# Designing a minibinder against a universal stress protein

The target is a universal stress protein from Oleiagrimonas.

Target sequence: MYKRILISTDGSEHSKRAIAQGVTLARSLGASVVGLNAAPSLSIDANKMDDISHSMEVEYRRAVEEQSRAMLSEIEKAAGEAGVSCQTHFLYGDPVHRSIIKAADDNHCDLVVMGSHGRGSVGTLLLGSVTQKVLAHDERPVLVVR

Starting binder sequence: SEDRRRLRELLRARIRARERGEDLPEDLVREAMRVIARLNQEGESESDEAGAAARAFGRRATLSQLRRWLRALD

Computed backbone of the complex, before any changes:
């Protein structure tokens, strides 16, 4: 029985289906939802930090955070319509899979729901790279939505 | 797209400034960051393509790298 479900979104079609299924599952189980959008910093590769100025990083983060509000609003709306308790977070800086795992840990989630692919989906891959890394590094159950 | 066209324009400006030994004005660098963020959201890859594109506007980009990135936008 799952009690607190993390739903990760990057705005892709797969993640939108993950929102729909994750919220439906939460309603059926009487679980709460934690919505997450995460983005890595431009300077995620530490050996290239010198190429990206602080002002470039600040402006990029601001633009990404603005986009994130729309994505998180989708989760909030879906949860609200289903009568499911919901809170949302935006995390910036770390690789996306690391932020997903951290958010799940910090919010005491017992299930992660995510799309099979994220942005830049390619038909030749079985799973997107973020999804593969979450499955490889996280011990809690993951519901992968196609 | 309009964002891809604008990024191309900004990259050409970066190349012209580099050829004169000059920096691109900060307001244009900030604009490039906003355009890259919008294009990254439209893309379907989870790779660090945004980081790669942003390096074109960093201080260490060479003319050959800039020209390569401009061609990649075609």
């Amino acid at each position: 029985m799952y009690k607190r479900i993390l739903i990760s979104t990057d705005g892709s079609e797969h993640s939108k289906r993950a929102i729909a299924q994750g919220v439906t599952l939460a309603r059926s189980l009487g679980a709460s939802v934690v919505g997450l959008n995460a983005a890595p910093s431009l300077s995620i590769d530490a050996n290239k930090m010198d190429d990206i100025s602080h002002s470039m990083e600040v402006e990029y983060r601001r633009a990404v955070e603005e986009q994130s509000r729309a994505m998180l609003s989708e989760i909030e709306k879906a949860a609200g319509e289903a009568g499911v308790s919901c809170q949302t977070h935006f995390l910036y800086g770390d690789p996306v899979h690391r932020s997903i795992i951290k958010a799940a840990d910090d919010n005491h989630c017992d299930l992660v729901v995510m799309g099979s692919h994220g942005r830049g989906s390619v038909g030749t891959l079985l799973l997107g790279s973020v999804t593969q890394k979450v499955l490889a590094h996280d011990e809690r159950p993951v519901l992968v939505v196609r | 797209s309009e964002d891809r066209r604008r990024l191309r324009e900004l990259l050409r400006a970066r190349i012209r400034a580099r050829e004169r030994g000059e920096d691109l004005p900060e307001d244009l660098v900030r604009e490039a960051m906003r355009v890259i963020a919008r294009l990254n959201q439209e893309g379907e890859s989870e790779s660090d393509e945004a980081g790669a594109a942003a390096r074109a506007f960093g201080r260490r980009a060479t003319l050959s790298q800039l020209r390569r990135w401009l061609r990649a936008l075609d």

Every structure here, and every verdict on whether binding rises, falls or holds, is computed rather than measured.

## The binder's second and third helices

Problem 1. Would S to D at position 47, in helix 3, give a better predicted binder than the starting design?

Solution. No, an equivalent one. Neither serine nor aspartate keeps a steady contact with the target, so the new charge has no evident partner. The starting design remains the baseline, the best design so far, on which each step builds.

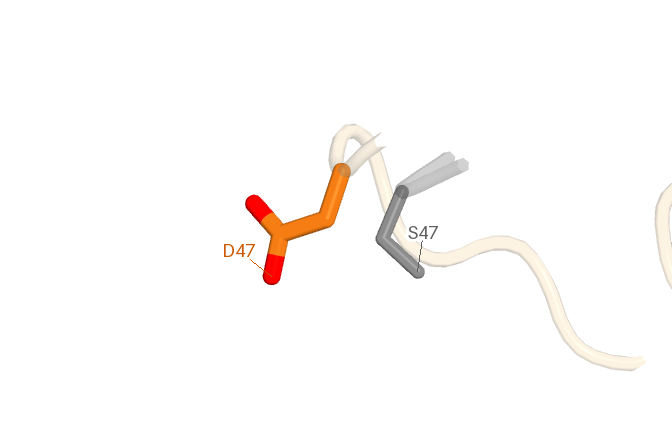
S to D at binder position 47, with the old side chain gray and the new one orange; target residues, otherwise blue, are too distant to appear. Throughout, dashed lines are the polar contacts of just the one model drawn; the text follows the consensus of the predictions, so the two can differ.

Problem 2. What is the expected outcome of V to I at position 29, in helix 2, with S to D at position 47?

Solution. Probably unchanged binding. Isoleucine rests against target M56 as valine does, and its extra carbon finds no new partner. Binder D47 again makes no lasting contact. Neither substitution is kept.

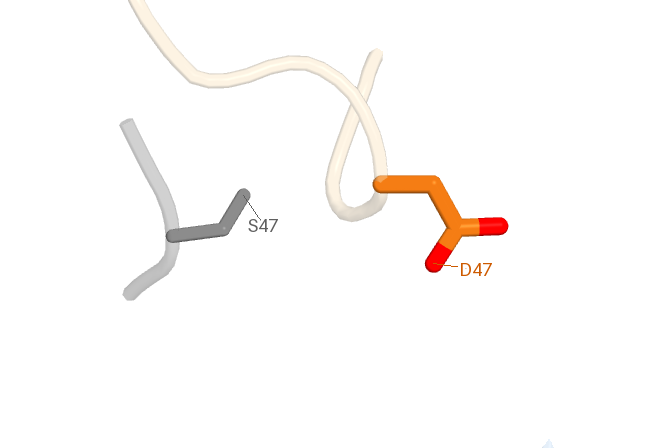
S to D at position 47, with the old binder overlaid on the new pose and no target residue in range.

Problem 3. Say whether M to W at position 33 and N to Q at position 40, both in helix 2, raise predicted binding.

Solution. They don't; they lower it. Tryptophan keeps methionine's partners, target M56, E59 and Y60. Glutamine trades asparagine's hydrogen bond with target Y60 for one with the backbone of target S41, and lies against L42, S43 and Y60.

The pose shifts. Binder V29 leaves target M56, and binder R30 and R34 stop packing against target E59. R34 gains a salt bridge to target E66, but R30 nears the like charge of target R62. The larger side chains may displace the helix, though neither can be blamed alone. The baseline stays.

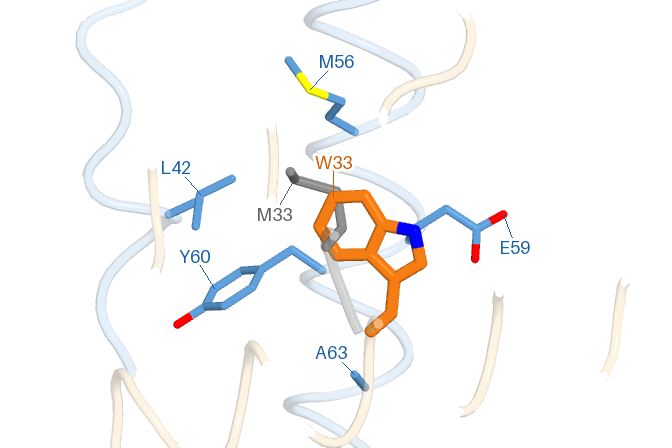
M to W at position 33, among target L42, M56, E59, Y60 and A63.

## Around the target's D51 and Y60

Problem 4. Would R to P at position 30, in helix 2, with R to T at position 60, in the loop after helix 3, give a better predicted binder?

Solution. No, a worse one. Threonine hydrogen-bonds to target D51 but gives up arginine's salt bridge to D50. Proline still touches target E59, yet binder R34 loses its packing and salt bridge there, and binder V29 loses target M56. A new hydrogen bond from binder E44 to target S121 does not compensate. The lost charge pairs and proline's tendency to distort helices are both plausible causes.

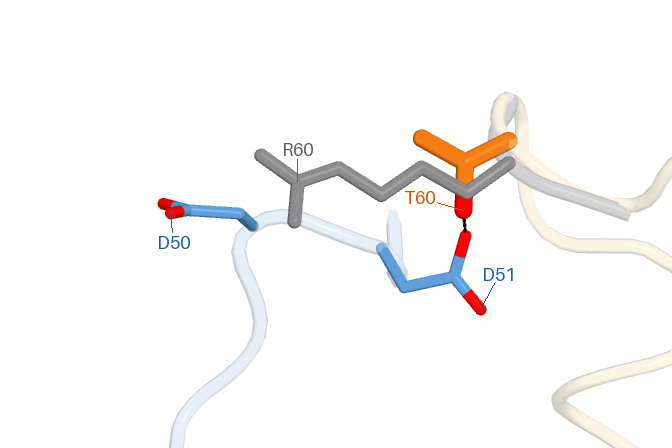
R to T at position 60, beside target D50 and D51.

Problem 5. What is the expected outcome of R to D at position 55, in helix 3?

Solution. Probably diminished binding. Arginine lies along target K48 and D51, whereas aspartate holds on to neither. It is likely too short to cover that surface, and its negative charge may also be unwelcome near D51.

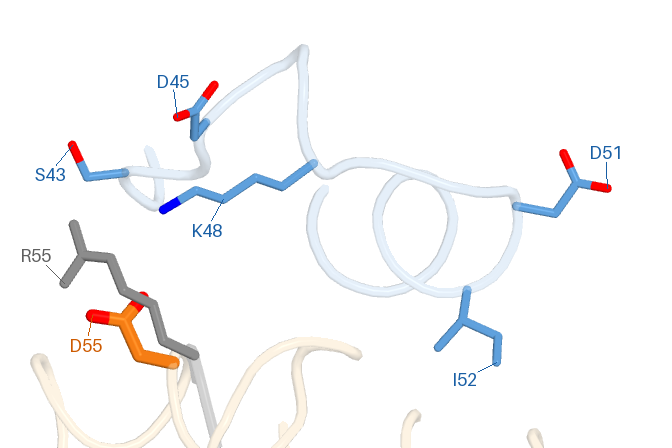
R to D at position 55, with target S43, D45, K48, D51 and I52.

Problem 6. Say whether E to Q at position 46, in the loop before helix 3, and F to H at position 57, within that helix, raise predicted binding.

Solution. They don't; they lower it sharply. In the baseline, binder E46 rests on target V130 and binder F57 only grazes target M56. The variant cannot be placed reliably, so its contacts are unknown. Losing a charge could matter, as could replacing a hydrophobic ring that may support the binder's fold.

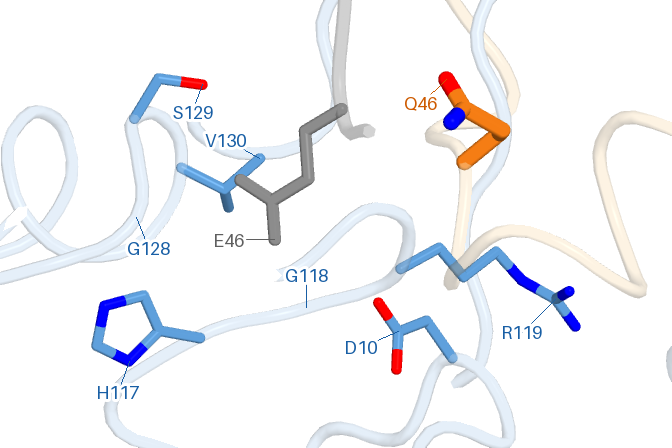
E to Q at position 46, overlaid on the earlier pose near target R119, S129 and V130.

Problem 7. Would M to Q at position 33, in helix 2, give a better predicted binder?

Solution. No, a far worse one. Methionine nestles against target M56, E59 and Y60, and with glutamine no dependable bound arrangement emerges. The two side chains are similar in length, so this single substitution suggests that the site needs nonpolar character. An amide is costly to bury without hydrogen-bond partners.

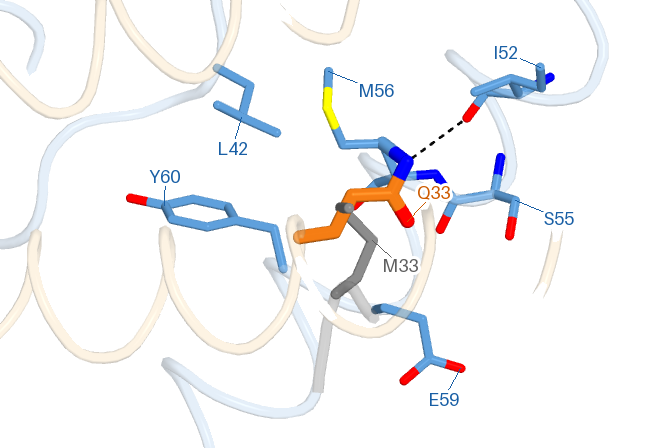
M to Q at position 33, with target residues including M56, E59 and Y60.

Problem 8. What is the expected outcome of A to F at position 37, in helix 2, with R to T at loop position 59?

Solution. Probably much diminished binding. Binder A37 sits against target Y60 and A63, with a backbone hydrogen bond to Q67, while binder R59 merely brushes target D51. The variant has no trustworthy placement. A phenyl ring may not fit where a methyl group lets two helices approach closely, but this step does not separate the substitutions.

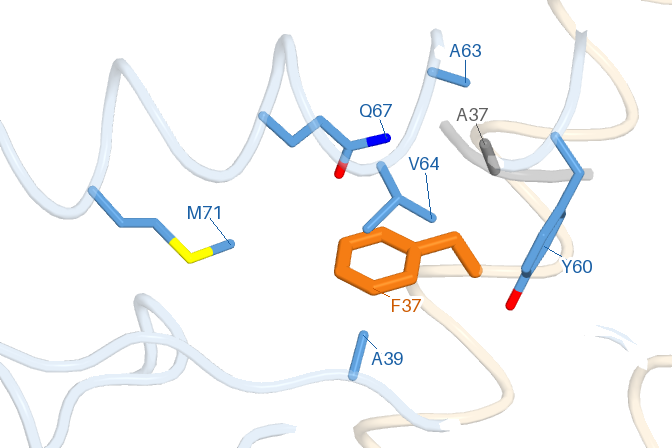
A to F at position 37, facing target Y60, A63, V64 and Q67.

## Helix 3 and the target's K48 to I52 stretch

Problem 9. Say whether A to G at position 50 and R to Y at position 55, both in helix 3, raise predicted binding.

Solution. They don't; they lower it. Tyrosine retains arginine's contacts with target K48 and D51 and adds I52, while glycine loses alanine's contact with target Y60. Glycine also tends to loosen helices, and tyrosine removes a positive charge, so either could be responsible.

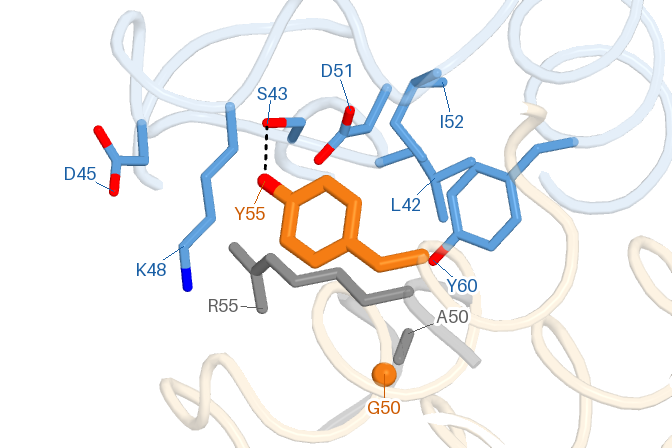
R to Y at position 55 and A to G at position 50, with target K48, D51, I52 and Y60.

Problem 10. Would R to F at position 55 give a better predicted binder?

Solution. No, a worse one. Phenylalanine touches target D51 but no longer K48, and binder Q41 loses its backbone hydrogen bond to target R119. A rigid, nonpolar ring seems a poor match for this charged patch.

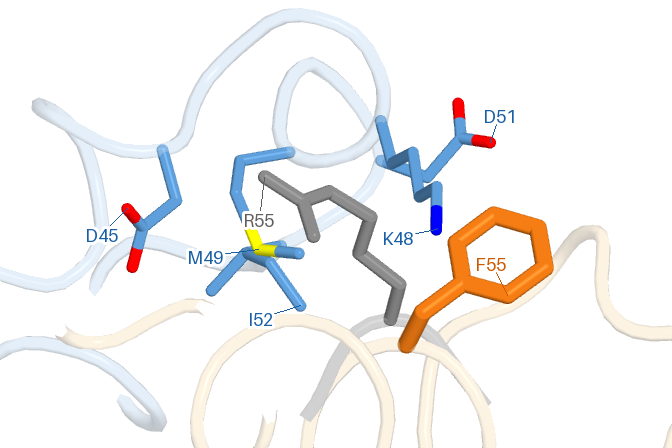
R to F at position 55, near target D45, K48, M49, D51 and I52.

Problem 11. What is the expected outcome of R to H at position 55?

Solution. Probably diminished binding. Histidine meets target K48 and I52 but leaves D51, and binder R34 stops packing against target E59. Aspartate, phenylalanine and histidine each fall short of arginine, which suggests a preference for a long, flexible, positive side chain beside target D51. The baseline is still the starting design.

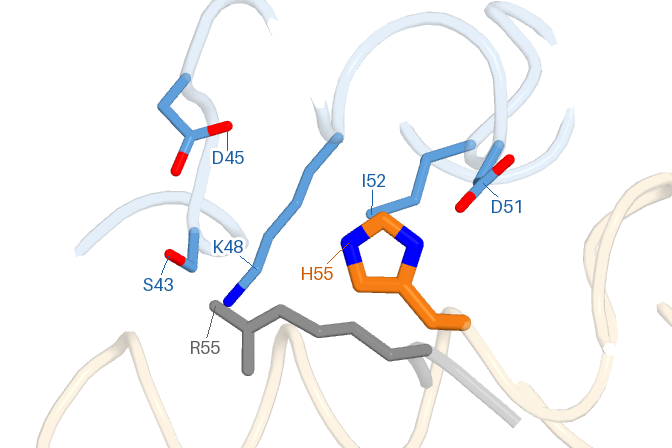
R to H at position 55, near target S43, D45, K48, D51 and I52.

## The outer helices and the junction of helices 2 and 3

Problem 12. Say whether L to Y at position 7, in helix 1, and S to E at position 64, in helix 4, raise predicted binding.

Solution. They do. Neither position has a steady target contact before or after, so the contacts do not explain the gain. An effect on the binder's own fold or overall charge is possible. Both substitutions enter the baseline.

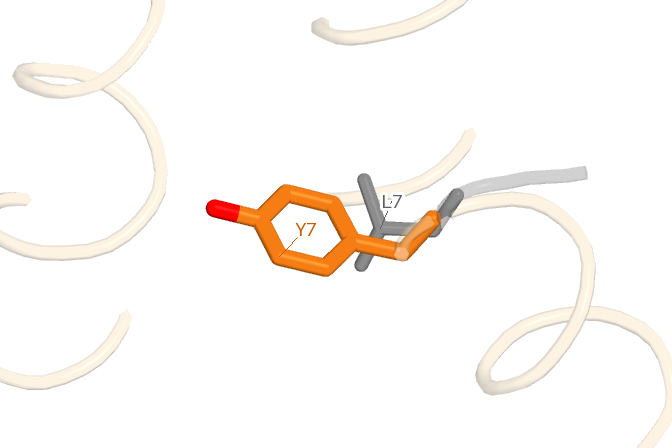
L to Y at position 7, with no target residue close enough to draw.

Problem 13. Would Q to R at position 41, in helix 2, with F to R at position 57, in helix 3, give a better predicted binder?

Solution. No, a far worse one. In the baseline, binder Q41 lies against target Q67 and makes a backbone hydrogen bond to R119, while binder F57 skims target M56. The variant finds no reliable pose. Arginine at 41 might repel target R119. This is also another steep fall involving binder F57, hinting that its ring matters, although neither step changes it alone.

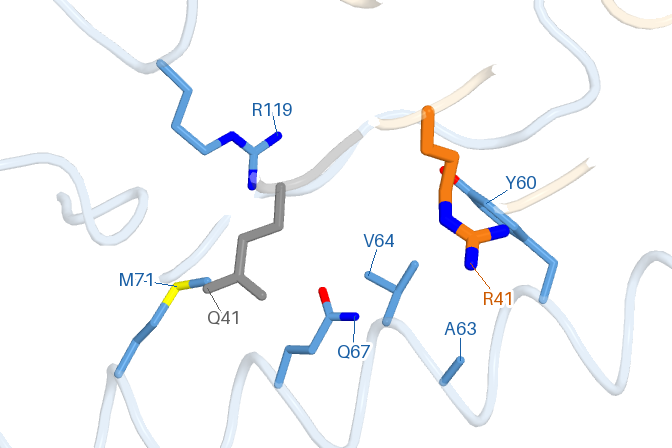
Q to R at position 41, overlaid on the earlier pose near target Q67, M71 and R119.

Problem 14. What is the expected outcome of N to I at position 40, in helix 2, with S to D at position 47, in helix 3?

Solution. Probably improved binding. Serine only grazes target I44, whereas aspartate rests on target P95 and forms a salt bridge with K133. Isoleucine gives up asparagine's hydrogen bonds to target Y60 and R119, keeping a light touch on Y60, and binder Q41 stops packing against target Q67.

The new salt bridge may outweigh these losses. However, the same aspartate makes no difference in steps 1 and 2, so the gain could come from isoleucine or depend on the combination. Both substitutions join the baseline.

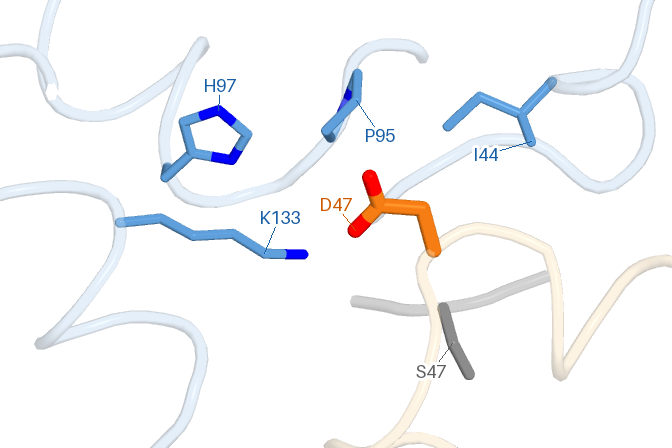
S to D at position 47, with the old binder overlaid on the new pose beside target I44, P95, H97 and K133.

Problem 15. Say whether I to V at position 36, in helix 2, and E to S at loop position 44 raise predicted binding.

Solution. They don't; they lower it. Valine still meets target Y60, though with a smaller side chain than isoleucine. Serine loses glutamate's hydrogen bond to the backbone of target G118 and finds no replacement. Shortening either side chain could account for the decline, and neither substitution is kept.

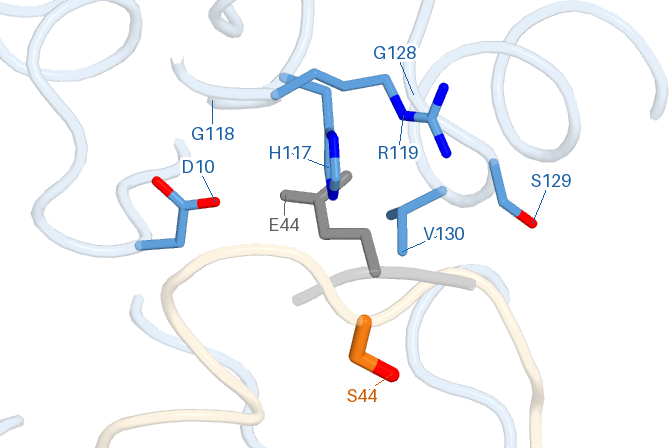
E to S at position 44, near target H117, G118, R119 and V130.

## Along helices 2 and 3 and their connecting loop

Problem 16. Would V to I at position 29, made alone on the current baseline, give a better predicted binder?

Solution. No, an equivalent one. Both side chains lean on target M56, as in step 2. Either branched hydrophobic residue appears sufficient at this spot on helix 2, and the baseline keeps valine.

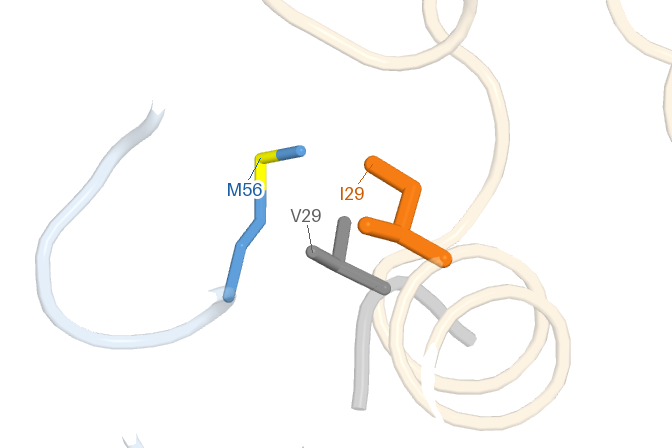
V to I at position 29, beside target M56.

Problem 17. What is the expected outcome of E to Q at position 49, in helix 3?

Solution. Probably diminished binding. Neither residue holds a steady target contact, so the effect looks indirect. Binder D47 loses its salt bridge with target K133 and approaches the like charge of target D94. Binder A54 gains contact with target I52, apparently too little to compensate. Glutamate stays.

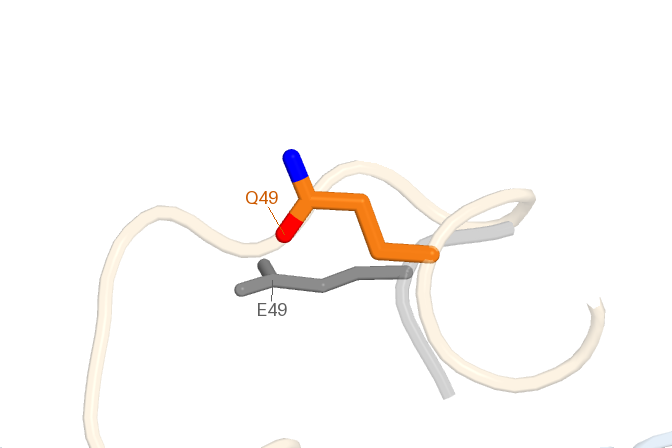
E to Q at position 49, with no target residue in range.

Problem 18. Say whether S to I at position 45, in the connecting loop, raises predicted binding.

Solution. It does. Serine brushes target S129 and isoleucine has no steady partner, but nearby contacts rearrange. Binder I40 gains a backbone hydrogen bond to target R119, and binder Q41 both packs against and hydrogen-bonds to target Q67. Meanwhile, binder E42 loses its backbone bond with target G120, and binder D47 leaves target P95 and K133.

A beta-branched residue restricts backbone motion, so isoleucine may favor a loop shape that seats helix 2 better. It is carried into the baseline.

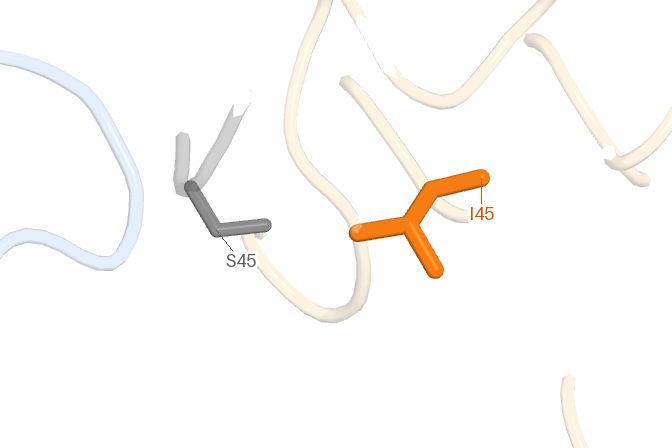
S to I at position 45, with the old binder overlaid on the new pose and no target residue near enough to show.

Problem 19. Would R to E at position 34 with I to L at position 36, both in helix 2, give a better predicted binder?

Solution. No, a far worse one. Glutamate loses arginine's packing and salt bridge with target E59 and only grazes A63 and Q67. Leucine leaves target Y60 and scarcely reaches L42. Hydrogen bonds from binder A37 and Q41 to target Q67, and from binder I40 to target R119, disappear.

New packing of binder I40 on target P40 and binder A54 on target I52 does not make up for this. Reversing the charge opposite target E59 is a likely cause, but leucine's different shape may contribute. The baseline stays.

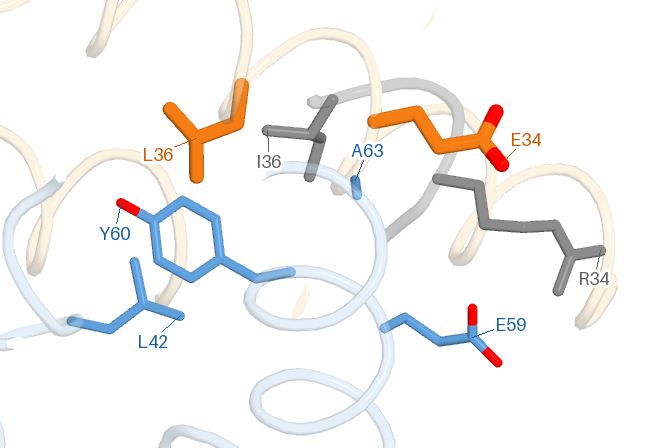
R to E at position 34 and I to L at position 36, with target L42, E59, Y60 and A63.

## The interface as a whole

The best design comes from step 18 and is predicted to bind far better than the start. It carries L to Y at position 7, N to I at position 40, S to I at position 45, S to D at position 47 and S to E at position 64.

Final binder sequence: SEDRRRYRELLRARIRARERGEDLPEDLVREAMRVIARLIQEGEIEDDEAGAAARAFGRRATLEQLRRWLRALD

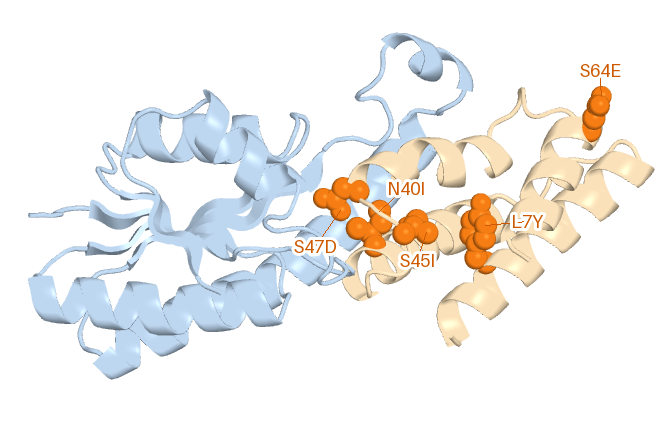
The whole final complex, with the target pale blue, the binder pale orange and side chains that differ from the start as orange spheres.

In this confidently modelled interface, binder helix 2 runs along the target helix bearing M56, E59, Y60 and Q67. The predictions favor a flexible, nonpolar methionine at binder position 33 and accept valine or isoleucine at 29. With less direct evidence, they favor isoleucines at 36 and 40 and a small alanine at 37 around target Y60, and glutamine at 41 against target Q67 and M71. Binder A54 adds a small nonpolar contact with target L42.

Around that center, the predictions favor arginines facing the target's acids: binder R30 and R34 at target E59, binder R55 at target D51, and binder R60 at target D50. Binder D47 ends up against target P40 and paired with R119, though its partners vary between models. Away from direct contact, the favored binder residues are I45, E49, and Y7 with E64 as a pair.

The clearest things to avoid are glutamine at binder position 33, an acidic or aromatic residue at 55, and glutamine at 49. Paired substitutions also argue, less certainly, against bulky rings at 33 or 37, proline at 30, glycine at 50, an acid at 34, arginine at 41 and a polar replacement for binder F57.